# Designing a minibinder against a Streptosporangiaceae AMP-dependent synthetase/ligase domain-containing protein

Target sequence: MRALAAAVRKISPGRSDRIALLCPGTMRSHHIRHAILAAGAEAVQVSPLMSVDEIMRLLLDSGAVVMLCHRDMITLGSQAARMAGIRLFTIGPPSSAPGSDGRLEDLAEALVATAKG

Starting design, an 87-residue minibinder: SEEKKSIIKMIDEFIEKLEKQEESIKALSKEAFKEYKKLIKRLKKEVKKFKKAEGEEAFRILEIILDLFDEIERVKIKAILEARRRQ

All structures and effects on binding described here were computed, not measured.

## The Pro24 loop and the helix beside it

The first variant carried E73F in binder helix 3, where Glu73 had packed against target Pro24. It was predicted to bind less strongly than the running best, at this point the starting design. Phe73 kept Pro24 and reached target Thr26, but the binder shifted, and its Asp70 traded a hydrogen bond to the target's Gly25 backbone for one to Thr26. The ring may have been too bulky to sit beside this loop.

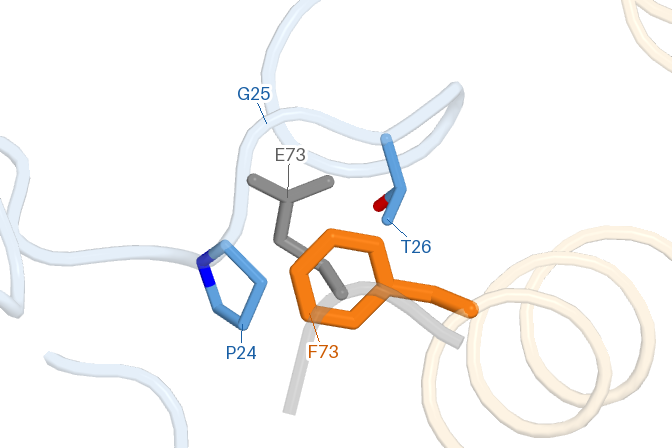
E73F beside target Pro24, Gly25 and Thr26, with the old side chain gray, the new one orange and the target's residues blue. The close-ups each come from a single predicted structure, whose polar contacts are dashed; the text counts only contacts that most of the models share.

L66G and L81G came together, replacing binder leucines that lay against target Met27 and Arg28, and against Leu49, respectively. The pair was classed as strongly affinity-reducing in the prediction. No reliable pose emerged. Glycine offers no side chain for packing and destabilizes helices, and either effect could have contributed.

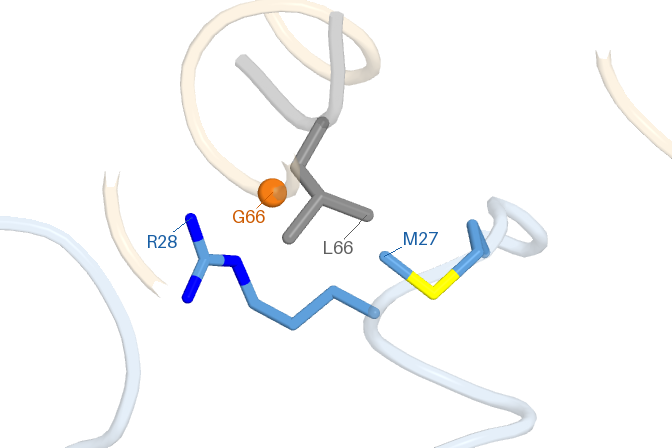
L66G with target Met27 and Arg28.

M10E changed a methionine in binder helix 1 that rested on target Met27 and His30. Carrying it, the binder was predicted to bind better than the running best, and the swap was kept. Glu10 gave up that packing and hydrogen-bonded to target His31, suggesting that an acid suited these histidines better than a nonpolar chain.

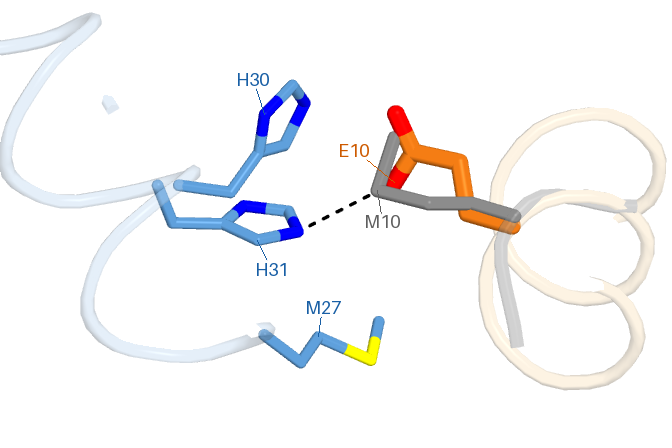
M10E with target Met27, His30 and His31.

The next variant combined L66V, F69S and R84V. Binder Leu66 had covered target Met27 and Arg28, Phe69 had lain on Met27, and Arg84 had only grazed Leu49. Predicted binding was far weaker than for the running best. Val66 and Ser69 still reached Met27, while Val84 had no lasting contact. The pose moved, and binder Asp70 lost its bond to the target's Gly25 backbone. Smaller side chains around Met27 may have seated the helix poorly, though no swap was isolated.

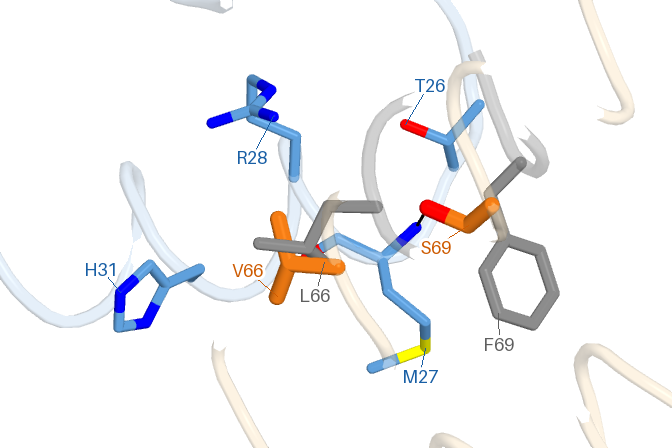
L66V and F69S with target Thr26, Met27, Arg28 and His31.

## Arg28, Met27 and the histidines

D70Q was joined by I80Y and L81Y. Binder Asp70 had formed a salt bridge with target Arg28 and hydrogen bonds to His70 and the Gly25 backbone, while Ile80 and Leu81 lay on target Leu49. The prediction classed this variant as strongly affinity-reducing. In a shifted pose, Gln70 bonded to target His70 and Asp72 but lacked the salt bridge, and neither tyrosine held a steady contact. Losses at both ends of this stretch probably added up.

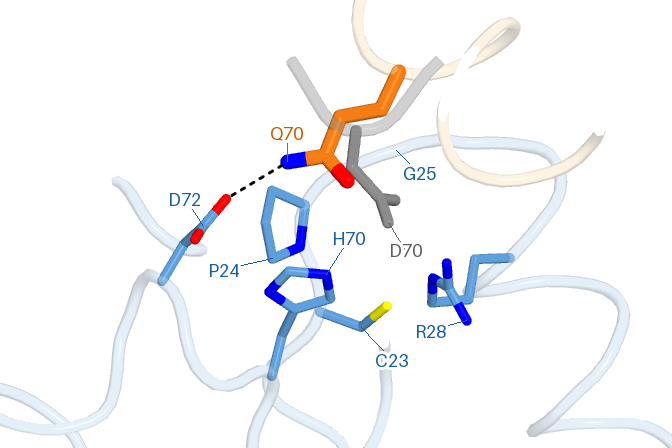
D70Q with target Cys23, Pro24, Gly25, Arg28, His70 and Asp72.

F69Y added a hydroxyl to the binder ring that sat on target Met27. With it, the binder was expected to bind much like the running best, which stayed unchanged. Tyr69 kept Met27, touched target Gly25 and hydrogen-bonded to Thr26, while binder Glu10 lost its bond to target His31. The gains and the loss may have offset each other.

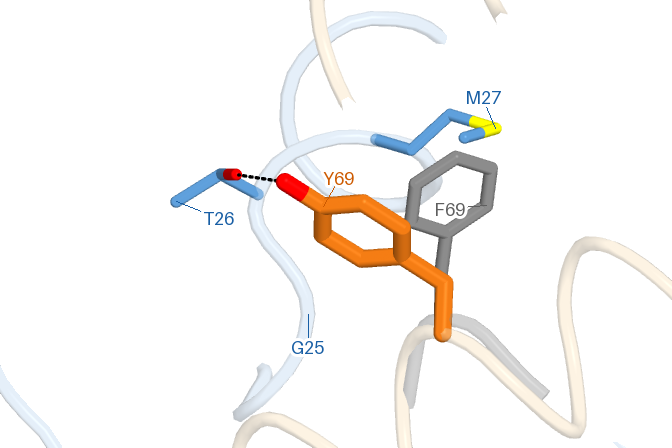
F69Y with target Gly25, Thr26 and Met27.

E10R reversed the charge of the binder residue that bonded to target His31. This variant was modelled as binding far less strongly than the running best. Arg10 lay against target Met27 and His30, as methionine had, without the hydrogen bond. The order of glutamate, then methionine, then arginine suggested a preference for negative charge near the target's histidines and Arg28.

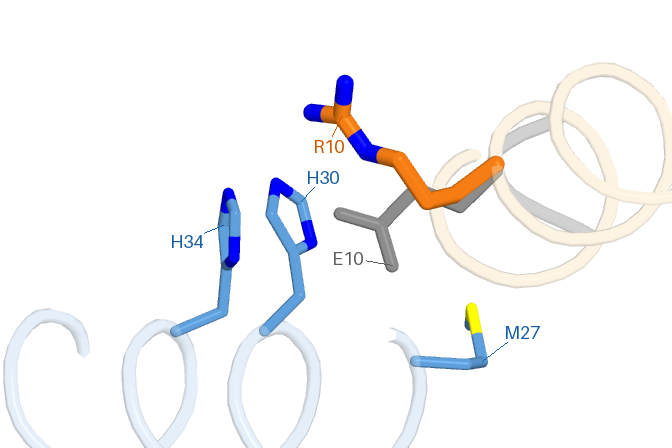
E10R with target Met27, His30 and His34, the old binder laid onto the new pose.

D70K replaced the binder aspartate that linked target Gly25, Arg28 and His70. Its predicted effect was a large reduction in affinity. The variant could not be placed on the target with confidence. Lysine would bring a positive charge up to target Arg28 and cannot accept hydrogen bonds as aspartate does, which plausibly explained the result.

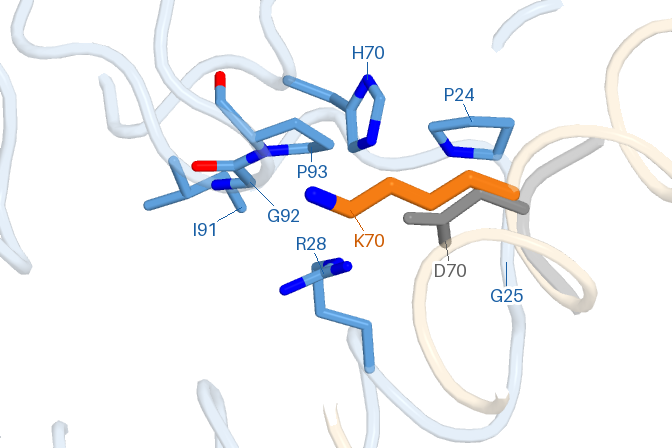
D70K laid onto the earlier design's pose, with target Pro24, Gly25, Arg28, His70, Ile91, Gly92 and Pro93.

## The flanks at Thr26 and Asp72

I11M, F14E and R74L were made together. Binder Ile11 had touched target Met27, Phe14 had covered Thr26, Met27 and His30, and Arg74 had lain along Pro24, Asp72 and Met73. Carrying all three, the binder was predicted to bind better, and it became the running best. Met11 only brushed Met27, Glu14 hydrogen-bonded to Thr26 while touching Met27, and Leu74 packed against Pro24 and Asp72. Binder Glu10 lost its bond to target His31, so that particular bond was evidently dispensable. A more negative binder may have suited this surface, but the credit could not be divided.

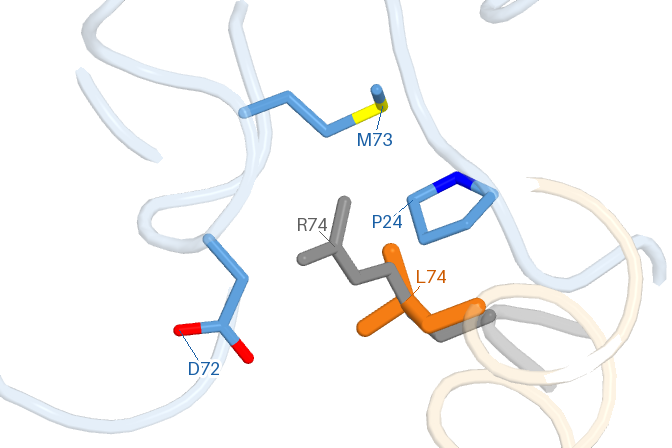
R74L with target Pro24, Asp72 and Met73.

Another variant held E14R, F69Y and R84Y. Binder Glu14 had bonded to target Thr26 and touched Met27, Phe69 had rested on Met27, and Arg84 had scarcely reached Leu49. Its computed binding was much weaker than that of the running best. Arg14 still bonded to Thr26, Tyr69 stayed on Met27, and Tyr84 found no stable partner, while binder Glu10 lost a hydrogen bond to target His30. Since F69Y alone had been neutral in an earlier design, the charge reversal at 14 was a plausible but unproven cause.

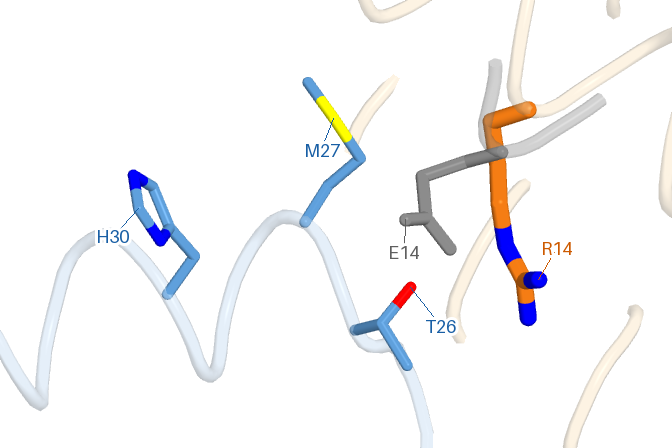
E14R with target Thr26, Met27 and His30.

## The polar center around Gly25 and Arg28

D70N, E73D and I80Q altered the binder aspartate held by target Gly25, Arg28 and His70, the glutamate on Pro24 and the isoleucine on Leu49. The combination was classed as sharply reducing predicted affinity. Asp73 bonded to the Gly25 backbone and Gln80 still met Leu49, but Asn70 left its former polar partners and bonded to target Asp72. As asparagine nearly matches aspartate in shape, the missing charge was a likely contributor.

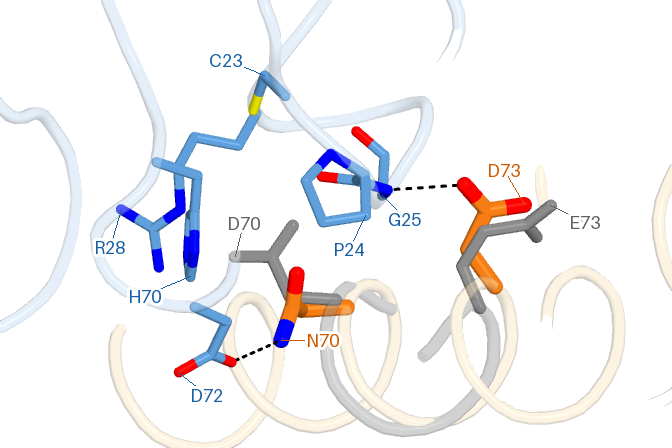
D70N and E73D with target Cys23, Pro24, Gly25, Arg28, His70 and Asp72.

L66W, D70F and E73M replaced the binder leucine on target Met27 and Arg28, the aspartate bridging to Arg28, and the glutamate on Pro24. With these swaps, the binder was predicted to bind far worse than the running best. No dependable pose was found. Large nonpolar groups probably crowded the site and left its polar groups without partners.

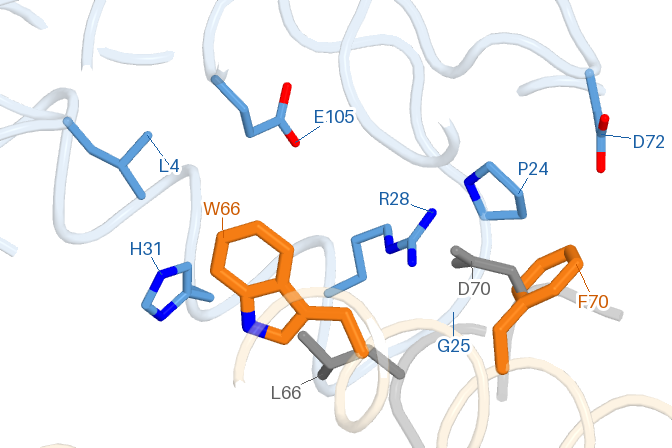
D70F and L66W with target Leu4, Pro24, Gly25, Arg28, His31, Asp72 and Glu105.

D67N neutralized the binder's Asp67, which also formed a salt bridge with target Arg28. The variant was predicted to bind about as strongly as the running best and was not carried forward. Asn67 hydrogen-bonded to the same arginine, which apparently sufficed while binder Asp70 still supplied a charge.

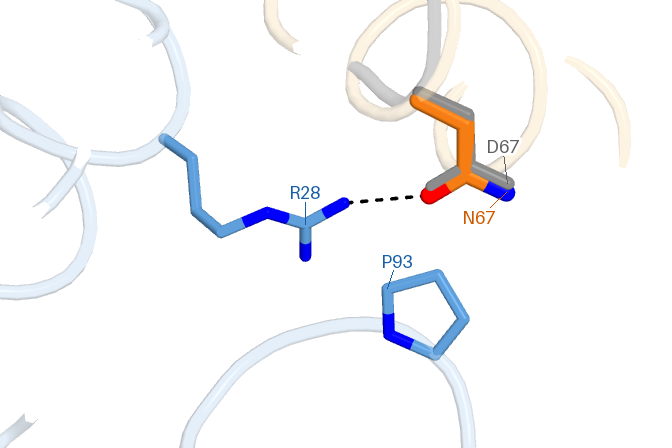
D67N with target Arg28 and Pro93.

M11V, D70E and E73Q followed. Binder Met11 had been in slight contact with target Met27, Asp70 had engaged Pro24, Gly25, Arg28 and His70, and Glu73 had lain on Pro24. The modelled result fell in the strongly affinity-reducing class. Val11 packed on Met27 and Gln73 on Pro24. Glu70 kept the salt bridge and the His70 bond, but not the bond to the Gly25 backbone. Aspartate's shorter reach may matter as well as its charge, although the other swaps could share responsibility.

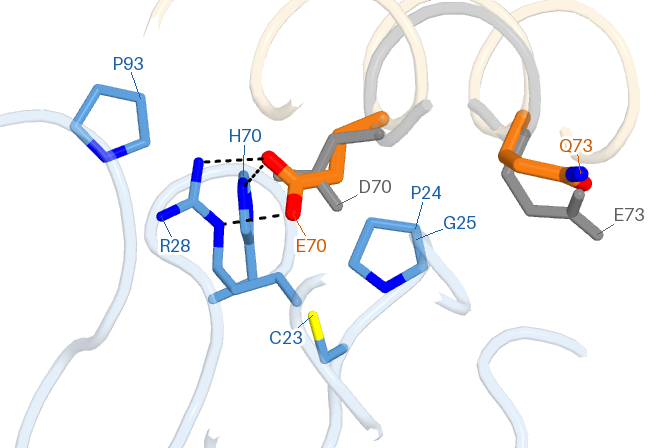
D70E and E73Q with target Cys23, Pro24, Gly25, Arg28, His70 and Pro93.

## The nonpolar contacts at Leu49 and Met27

L81F enlarged a binder side chain resting on target Leu49. Carrying it, the binder was computed to bind like the running best, so leucine was retained. Phe81 made the same contact, and binder Arg84 gained a hydrogen bond to the Leu49 backbone. This end of the interface seemed to have room for a ring without rewarding it.

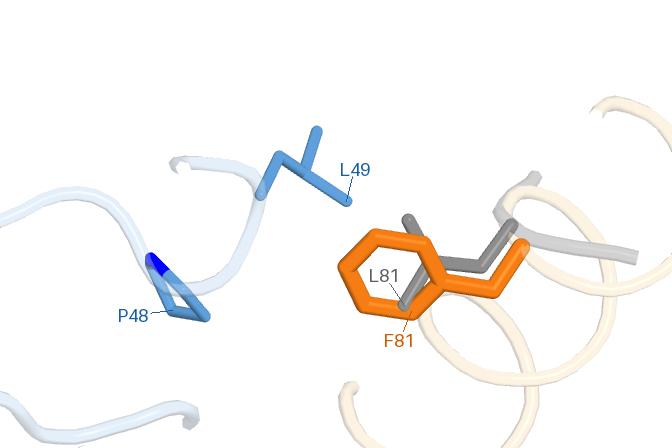
L81F with target Pro48 and Leu49.

I7L and F69L changed two binder residues near target Met27, which Ile7 had skimmed and Phe69 had packed against. This variant was predicted to bind more strongly and became the running best. Leu7 lightly touched Met27 and His31, and Leu69 stayed on Met27. Binder Met11 now packed on Met27 too, and Glu10 moved its hydrogen bond from target His30 to His31. The side chains may have fitted more snugly around Met27, but these small changes did not single out either swap.

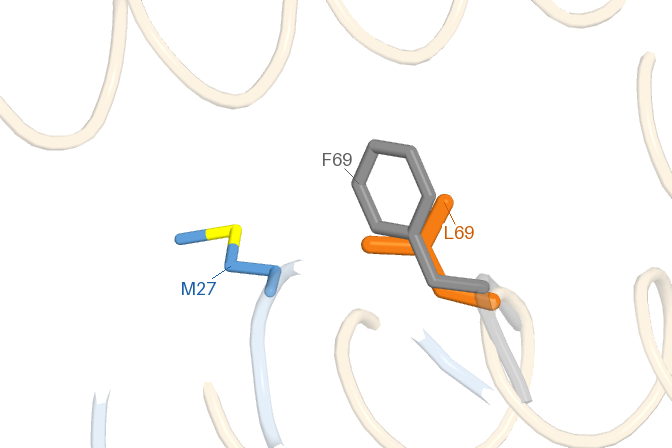
F69L with target Met27.

E73N and I77K replaced the binder glutamate on target Pro24 and Gly25 and the isoleucine on Pro48 and Leu49. The pair was classed as greatly reducing predicted affinity. Neither new residue kept a steady contact, the binder shifted, and its Asp70 lost the bond to the target's Gly25 backbone. A shorter chain at 73 and a charge facing nonpolar residues at 77 probably loosened the packing that supported that bond.

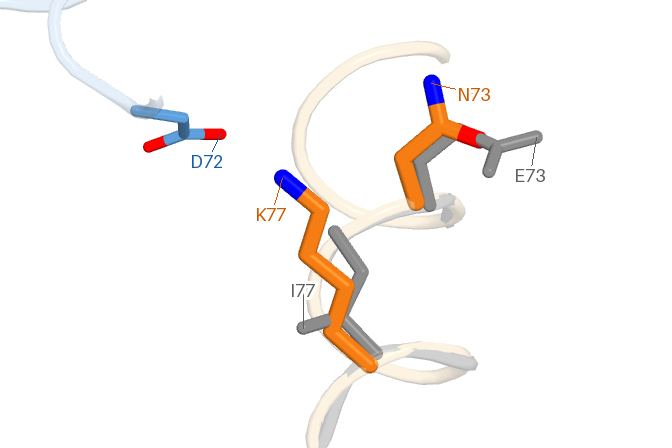
E73N and I77K near target Asp72, the old binder laid onto the new pose.

## The whole interface

The best design overall carried I7L, M10E, I11M, F14E, F69L and R74L. Its modelled interface was confident, and it was predicted to bind far better than the starting design.

Final sequence: SEEKKSLIKEMDEEIEKLEKQEESIKALSKEAFKEYKKLIKRLKKEVKKFKKAEGEEAFRILEIILDLLDEIELVKIKAILEARRRQ

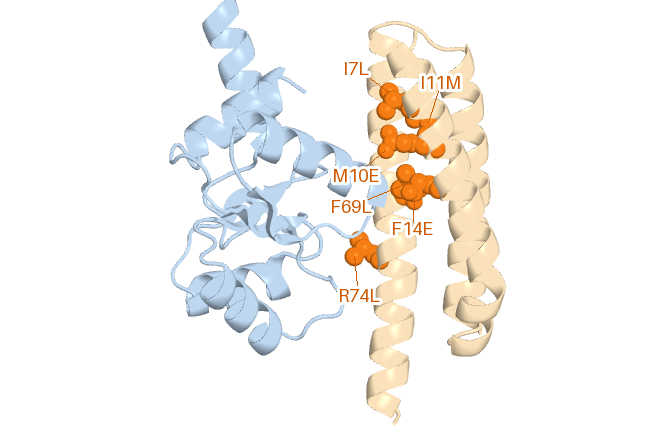
The final complex, with the target pale blue, the binder pale orange and side chains that differ from the start as orange spheres.

The predictions favor a short acid at the center. Binder Asp70 paired with target Arg28 and hydrogen-bonded to His70 and the Gly25 backbone. Every variant replacing it fared far worse, though only lysine was tried alone. Binder Glu63 and Asp67 also paired with Arg28, and position 67 tolerated a neutral amide.

Around that center, the predictions favor moderate-sized nonpolar side chains: binder Met11, Leu66 and Leu69 on target Met27, Leu74 on Pro24 and Met73, and Ile77, Ile80 and Leu81 on Leu49. Much of this evidence came from combined swaps. Binder position 73 did best with glutamate lying along the target's Pro24 loop, and position 10 with glutamate near His30 and His31.

The clearest things to avoid are positive charge at binder positions 10 and 70 and phenylalanine at 73. Combined swaps also argue, less firmly, against positive charge at 14 or 77 and against shrinking the side chains at 66 and 69 too far.